A tryptophan on a loop stands out in this binding site, which belongs to a penicillin-binding C-terminal domain-containing protein. The binder is a 79-residue miniprotein that faces it with its first and third helices.

Target sequence, possibly a single domain: MLSVQEARGTAGIQPVKDEPPAKIHVDPPLADQLRGGRVVIPYYAENLRIVPVYGPAALEITPRVGHIHVTVDDAPWHWLDSSGEPVILNGFPPGPHKVLIQLVNAIHVPLDQAVVEFTVPAR

Starting binder: QSYLEEKLQEMFGNFQQIARYDGRRGIRLLRRMYRIMMSYVDLVIARASSEEERRKYRFMRRFIRRQYRGIIRELRARQ

A model of the two together, with the target as the first chain:
């Protein structure tokens, strides 16, 4: 006689396809670039493909697709980056800054995030 | 208004991607994209319904301009 828990876990009833949790891994800005005032932030996404595909129909794509949202210094806006390549930023004034990188799905729902803090040297 | 903002967010992301990939060949394209982005930002500012929205989009305009100038400087320095 199977318990409810055993029936869910072992019975022939299959769940909707599961993908592992999406995660973002962000490195500190490259130090040599930062000394020159160029902010280069490497990252990679786990369990999500970074591609420029958007909208509710794209939620049906497997393996899961999405992109990142990038926010600077708690600004009230962000932009989209679907390249999968390091975030590269120029023109920061000297001093402390931070960058929020959100990993999002095709309808812009956040799945994970990281904050990177750094100081741009005085010129 | 959300359509214009979404378009601007995509355009700025694409602009930065092109800037890293297409070096000196892309400066004319980048300048054209910059002008288009600034036109969109100015339209969004003109249509903003609150001072809070205007502040947001003025910040966006300033940041895009700083990025553009920094990118162009970097590309020219790679001579």
């Amino acid at each position: 006689m199977l318990s409810v828990q055993e029936a869910r876990g072992t019975a022939g009833i299959q769940p909707v396809k599961d993908e592992p949790p999406a995660k973002i891994h962000v490195d500190p800005p490259l130090a040599d670039q930062l000394r020159g005032g160029r902010v280069v932030i490497p990252y990679y996404a786990e369990n999500l493909r970074i591609v420029p595909v958007y909208g509710p129909a794209a939620l049906e794509i497997t393996p899961r697709v999405g992109h990142i949202h990038v926010t600077v210094d708690d600004a009230p806006w962000h932009w989209l980056d679907s390249s999968g390549e390091p975030v590269i930023l120029n023109g920061f004034p000297p001093g402390p800054h931070k960058v929020l990188i959100q990993l999002v799905n095709a309808i812009h729902v956040p799945l994970d995030q990281a904050v990177v803090e750094f100081t741009v040297p005085a010129r | 208004q959300s359509y214009l903002e979404e378009k601007l967010q995509e355009m700025f992301g694409n602009f930065q991607q092109i800037a890293r990939y297409d070096g000196r060949r892309g400066i004319r394209l980048l300048r054209r994209m910059y002008r288009i982005m600034m036109s969109y930002v100015d339209l969004v500012i003109a249509r903003a319904s609150s001072e809070e929205e205007r502040r947001k989009y003025r910040f966006m305009r300033r940041f895009i301009r700083r990025q553009y100038r920094g990118i162009i400087r970097e590309l020219r320095a790679r001579q």

All structures and binding effects here are computed estimates that only experiments could confirm. Replacements are always in the binder.

## Position 19

Q: Binder Ala19, in helix 1, has no steady target contact. Is p.Ala19Ser a predicted gain, loss or wash?

A: A gain, and it becomes the running best. Ser19 forms a backbone hydrogen bond to target Arg38, while binder Gln17 gains bonds to target Asp81 and Pro86. The benefit may come from this stretch of helix settling differently.

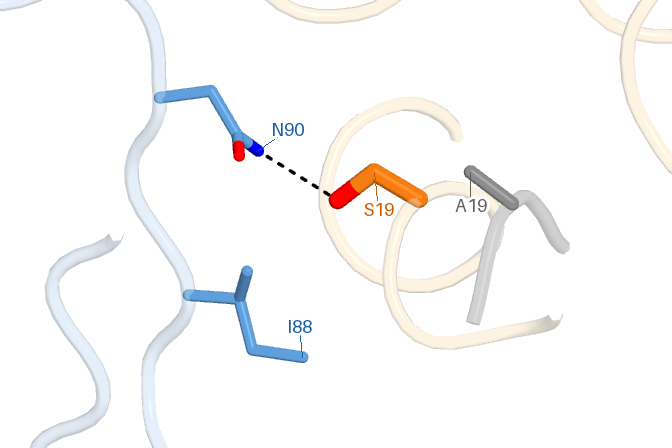
The p.Ala19Ser replacement near target Ile88 and Asn90, with the old side chain gray, the new one orange and target residues blue. The close-ups each come from a single predicted structure, whose polar contacts are dashed; the text goes by what most predictions agree on, which may be fewer bonds.

## Position 60

Q: Binder Met60, in helix 3, rests against target Trp77. What is the predicted binding consequence of p.Met60Ala?

A: Greatly enhanced binding, so it is carried forward. Ala60 still touches Trp77, and binder Leu8 and Tyr57 now reach it too. The smaller side chain probably lets the indole ring nestle between the helices.

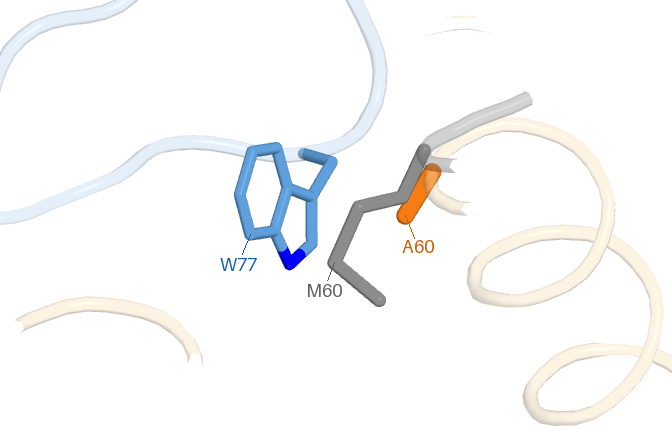
The p.Met60Ala replacement beside target Trp77.

## Position 56

Q: Binder Lys56, in helix 3, lies against target Pro76 and Trp77. Does p.Lys56Met favour or disfavour modelled binding?

A: Neither, it seems, so lysine stays. Methionine meets the same residues, suggesting that the hydrocarbon chain matters more here than the charge.

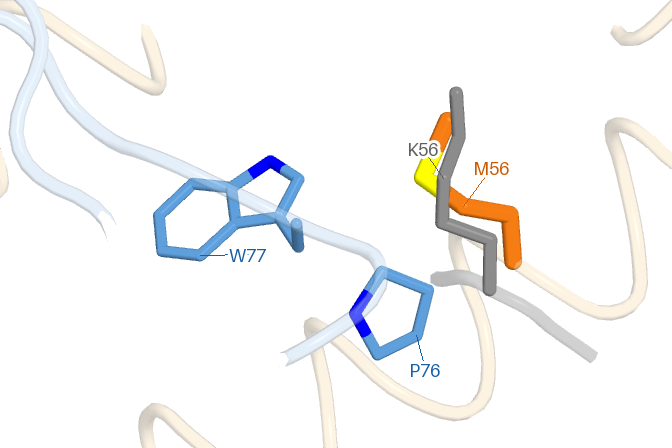
The p.Lys56Met replacement with target Pro76 and Trp77.

## Position 6

Q: Binder Glu6, in helix 1, contacts target Tyr54 and hydrogen-bonds to target His108. Is predicted binding preserved in p.Glu6His?

A: Yes, essentially preserved, and the running best stands. Histidine keeps Tyr54 but loses His108. That bond may be dispensable, or offset by contacts gained elsewhere.

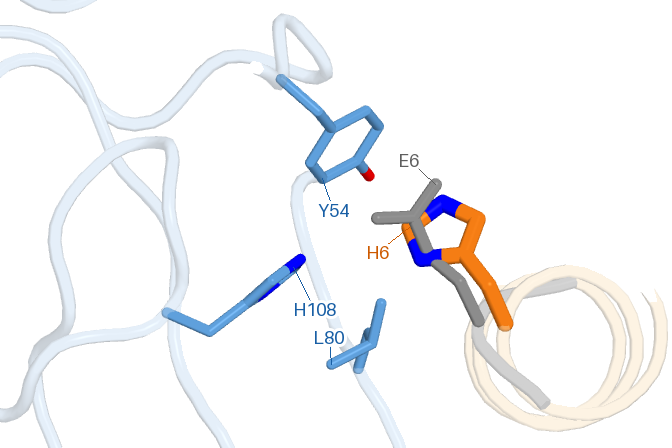
The p.Glu6His replacement among target Tyr54, Leu80 and His108.

## Positions 16, 59 and 74

Q: Binder Gln16, in helix 1, touches target Ile88 and hydrogen-bonds to the Asn90 backbone. In helix 3, Phe59 covers target Ala75, Pro76 and Trp77, and Glu74 grazes target Gly36. Does p.Gln16Val/p.Phe59Trp/p.Glu74Ser undermine the running best in the model?

A: No, it keeps pace, but is not adopted. The larger Trp59 also reaches target Val72, Val16 only brushes target Trp79 and Ile88, and Ser74 has no steady contact. Gains and losses may cancel.

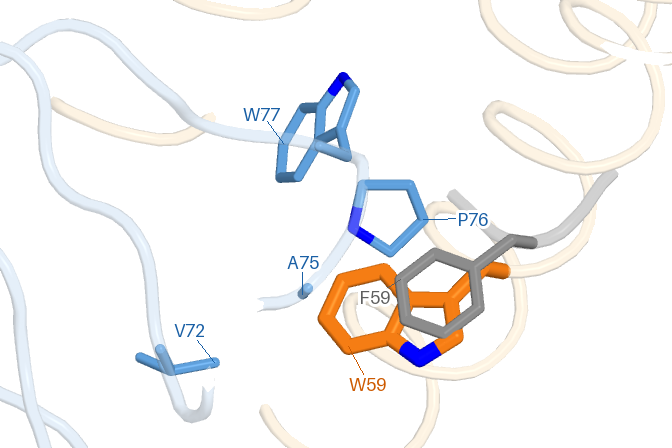
The p.Phe59Trp replacement with target Val72, Ala75, Pro76 and Trp77.

## Position 64

Q: Binder Ile64, in helix 3, borders target Trp77. Is p.Ile64Val expected to make the binder stick better?

A: No, predicted binding stays roughly where it was, and isoleucine remains. Valine still meets the ring, so the extra carbon appears to add little.

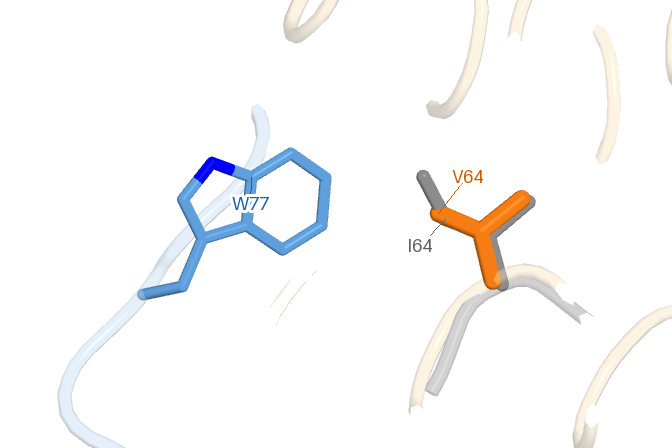
The p.Ile64Val replacement next to target Trp77.

## Position 10

Q: Binder Glu10, in helix 1, touches target Tyr54 and Leu80 and hydrogen-bonds to the tyrosine. Is p.Glu10Val a computed gain, loss or wash?

A: A wash, so glutamate stays. Valine touches both residues without the hydrogen bond, suggesting that nonpolar contact suffices here.

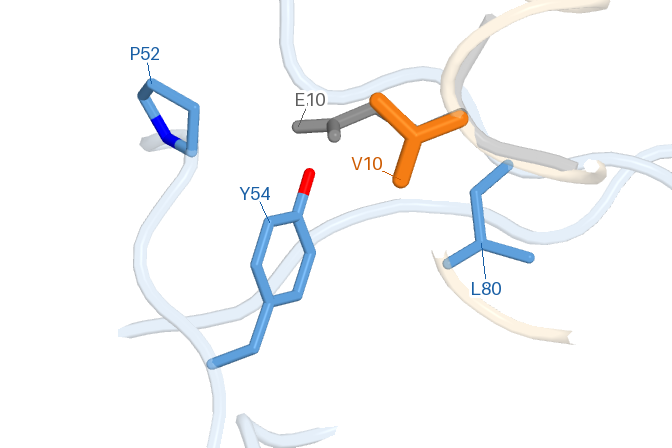
The p.Glu10Val replacement near target Pro52, Tyr54 and Leu80.

## Positions 7, 33 and 70

Q: Binder Lys7 (helix 1) and Met33 (helix 2) have no steady target contact, and Gly70 (helix 3) skims target Gly91. What does p.Lys7Arg/p.Met33Leu/p.Gly70Ala mean for predicted binding?

A: Enhanced binding, and all three replacements join the running best. Ala70 sits against Gly91, Arg7 grazes target Tyr54, and Leu33 stays out of the interface. Alanine may fill a gap and steady the helix, but no replacement can be credited alone.

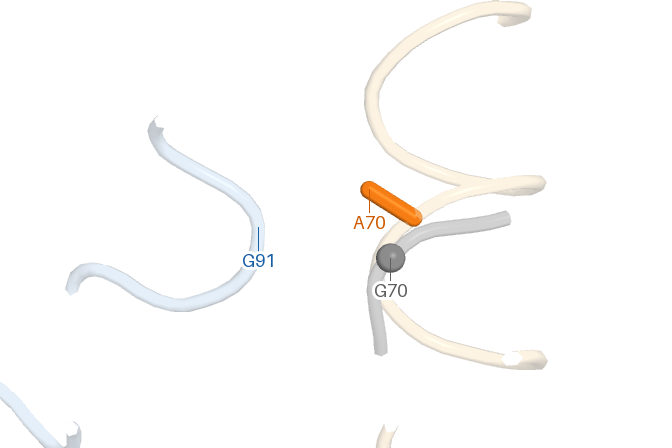
The p.Gly70Ala replacement opposite target Gly91.

## Position 16

Q: Binder Gln16 still leans on target Ile88 and bonds to the Asn90 backbone. Does p.Gln16Ala favour or disfavour predicted binding?

A: It disfavours it, so glutamine stays. Alanine hardly reaches Ile88 and cannot make the bond, and binder Asp22 loses its salt bridge to target Arg38. The earlier valine variant also lacked the Asn90 bond yet held level, so lost bulk may matter, unless its companion replacements compensated.

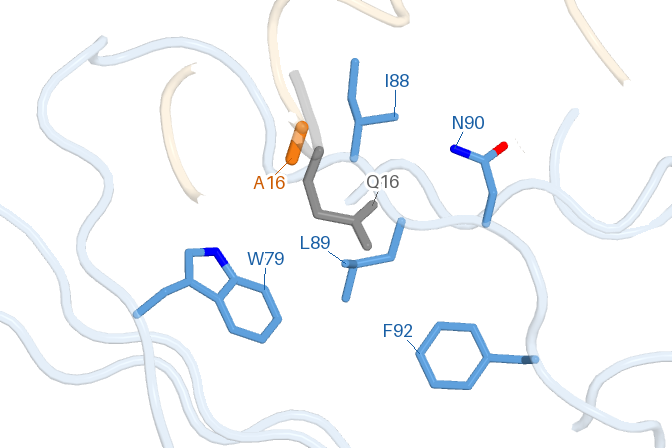
The p.Gln16Ala replacement with target Trp79, Ile88, Leu89, Asn90 and Phe92.

## Position 13

Q: Binder Gly13, in helix 1, lightly touches the target strand at Trp79, Leu80 and Asp81. Is modelled binding preserved in p.Gly13Asp?

A: No, it is sharply reduced, and glycine stays. Aspartate hydrogen-bonds to target Ser82 but brings its negative charge close to Asp81. The binder shifts, and its Glu6 loses target Tyr54 and His108. Repulsion and crowding probably outweigh the new bonds.

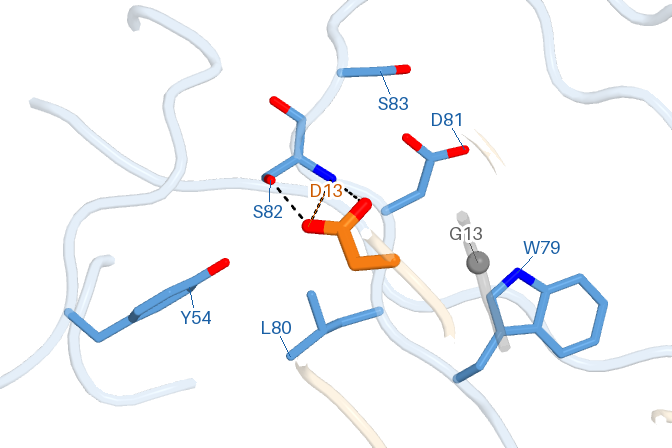
The p.Gly13Asp replacement facing target Tyr54, Trp79, Leu80, Asp81, Ser82 and Ser83.

## Position 67

Q: Binder Gln67, in helix 3, rests on target Gly91 and Phe92. Is p.Gln67Leu predicted to undermine the running best?

A: No, it keeps pace, and glutamine is retained. Leucine covers the same residues, so size may count for more than polarity.

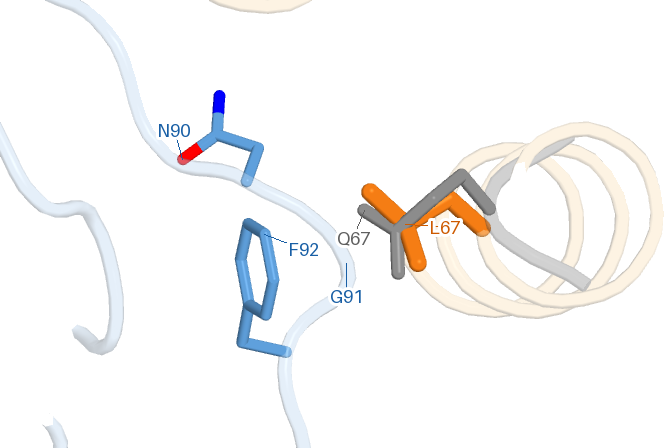
The p.Gln67Leu replacement near target Asn90, Gly91 and Phe92.

## Position 9

Q: Binder Gln9, in helix 1, lies along target Trp77 to Leu80. It hydrogen-bonds to the side chain and backbone of His78 and, through its own backbone, to Leu80. Does p.Gln9Phe make the binder stick better in the model?

A: No, predicted binding is much worse, and the variant is dropped. Phenylalanine touches the same residues but makes none of those bonds. A bulky ring likely suits this polar strand edge poorly.

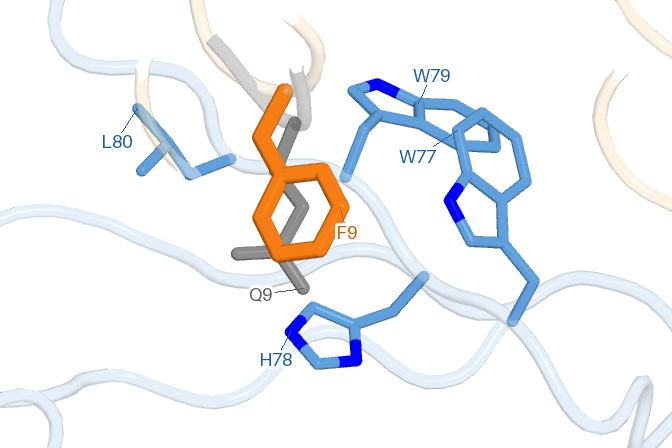
The p.Gln9Phe replacement along target Trp77, His78, Trp79 and Leu80.

## Position 20

Q: Binder Arg20, in helix 1, lies against target Ile88. Is p.Arg20Ile a predicted gain, loss or wash?

A: A wash, so arginine stays. Isoleucine keeps the contact, which suggests that it is mainly nonpolar.

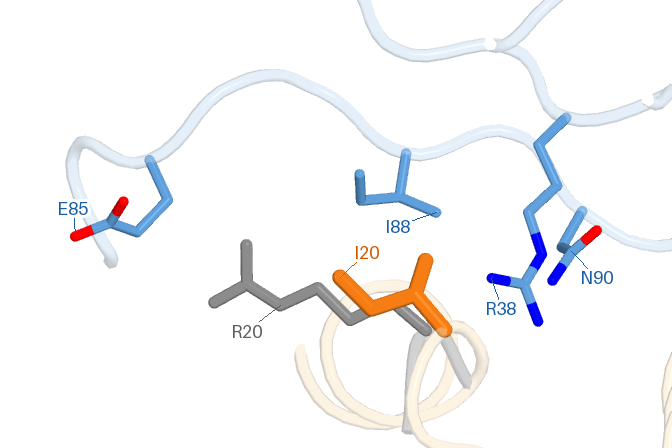
The p.Arg20Ile replacement with target Arg38, Glu85, Ile88 and Asn90.

## Positions 7, 9 and 78

Q: Binder Arg7 grazes target Tyr54, and Gln9 bonds to target His78 and Leu80. Binder Arg78, in helix 3, bonds to the target Gly36 backbone beside the like-charged Arg38. What is the computed consequence of p.Arg7Ala/p.Gln9Ser/p.Arg78Trp?

A: Greatly reduced binding, so none is kept. Ala7 and Trp78 have no steady contact. Ser9 bonds to the Leu80 backbone but loses Trp77 and His78. Losing Gln9 is a plausible cause, given the phenylalanine result, though the other replacements may contribute.

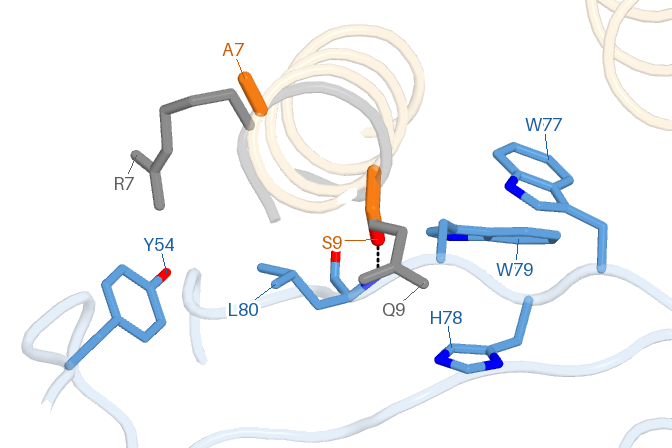
The p.Gln9Ser and p.Arg7Ala replacements with target Tyr54, Trp77, His78, Trp79 and Leu80.

## Position 16

Q: With binder Gln16 on target Ile88 and bonded to the Asn90 backbone, does p.Gln16Tyr favour or disfavour predicted binding?

A: It strongly disfavours it, and glutamine remains. Tyrosine touches target Trp79, Ile88 and Leu89 but lacks the Asn90 bond, and helix 3 loses contacts with target Gly91, Arg123 and Gly36. The ring may be too large, prising that helix away.

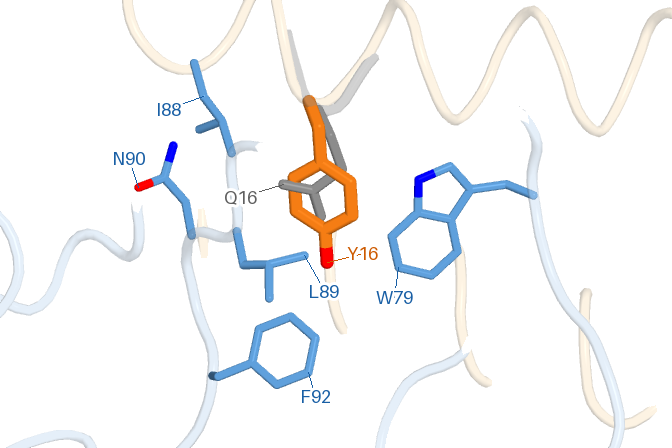
The p.Gln16Tyr replacement among target Trp79, Ile88, Leu89, Asn90 and Phe92.

## Position 6

Q: Binder Glu6 touches target Tyr54 and bonds to target His108. Is computed binding preserved in p.Glu6Val?

A: Yes, essentially preserved, so the running best is unchanged. Valine only touches His108, and binder Gln9 loses its bond to the target His78 backbone. Neither that bond alone nor the glutamate seems essential.

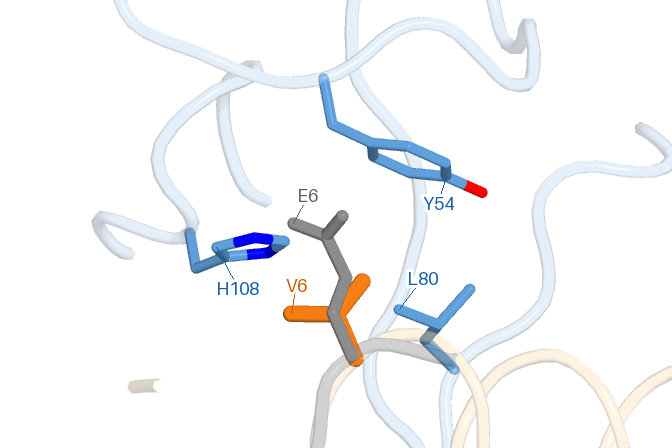
The p.Glu6Val replacement near target Tyr54, Leu80 and His108.

## What the target wants

The best design carries p.Lys7Arg/p.Ala19Ser/p.Met33Leu/p.Met60Ala/p.Gly70Ala. It is predicted to bind far better than the start, with a confidently modelled interface.

Its sequence: QSYLEERLQEMFGNFQQISRYDGRRGIRLLRRLYRIMMSYVDLVIARASSEEERRKYRFARRFIRRQYRAIIRELRARQ

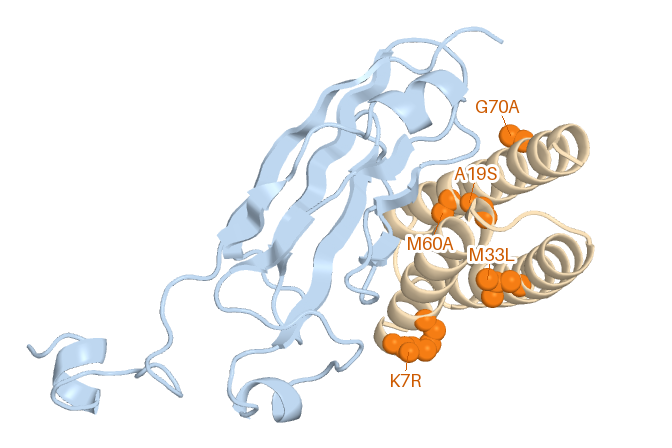
The final complex, target pale blue and binder pale orange, with side chains that differ from the start as orange spheres.

The predictions favour enclosing target Trp77 with binder Leu8, Phe12, Tyr57, Phe59, Phe63 and Ile64, while a small alanine at 60 leaves it room. Along the target strands, they favour glutamine at binder position 9 for hydrogen bonding, glycine at 13 and a medium-sized residue such as glutamine at 16. Ser19 helps, as does the combination of Arg7, Leu33 and Ala70.

Binder positions 6, 10, 20, 56 and 67 accept the nonpolar alternatives tried, and 64 accepts valine, all without predicted gain. The models argue against an aromatic ring at 9 or 16, alanine at 16, and an acid at 13 beside target Asp81.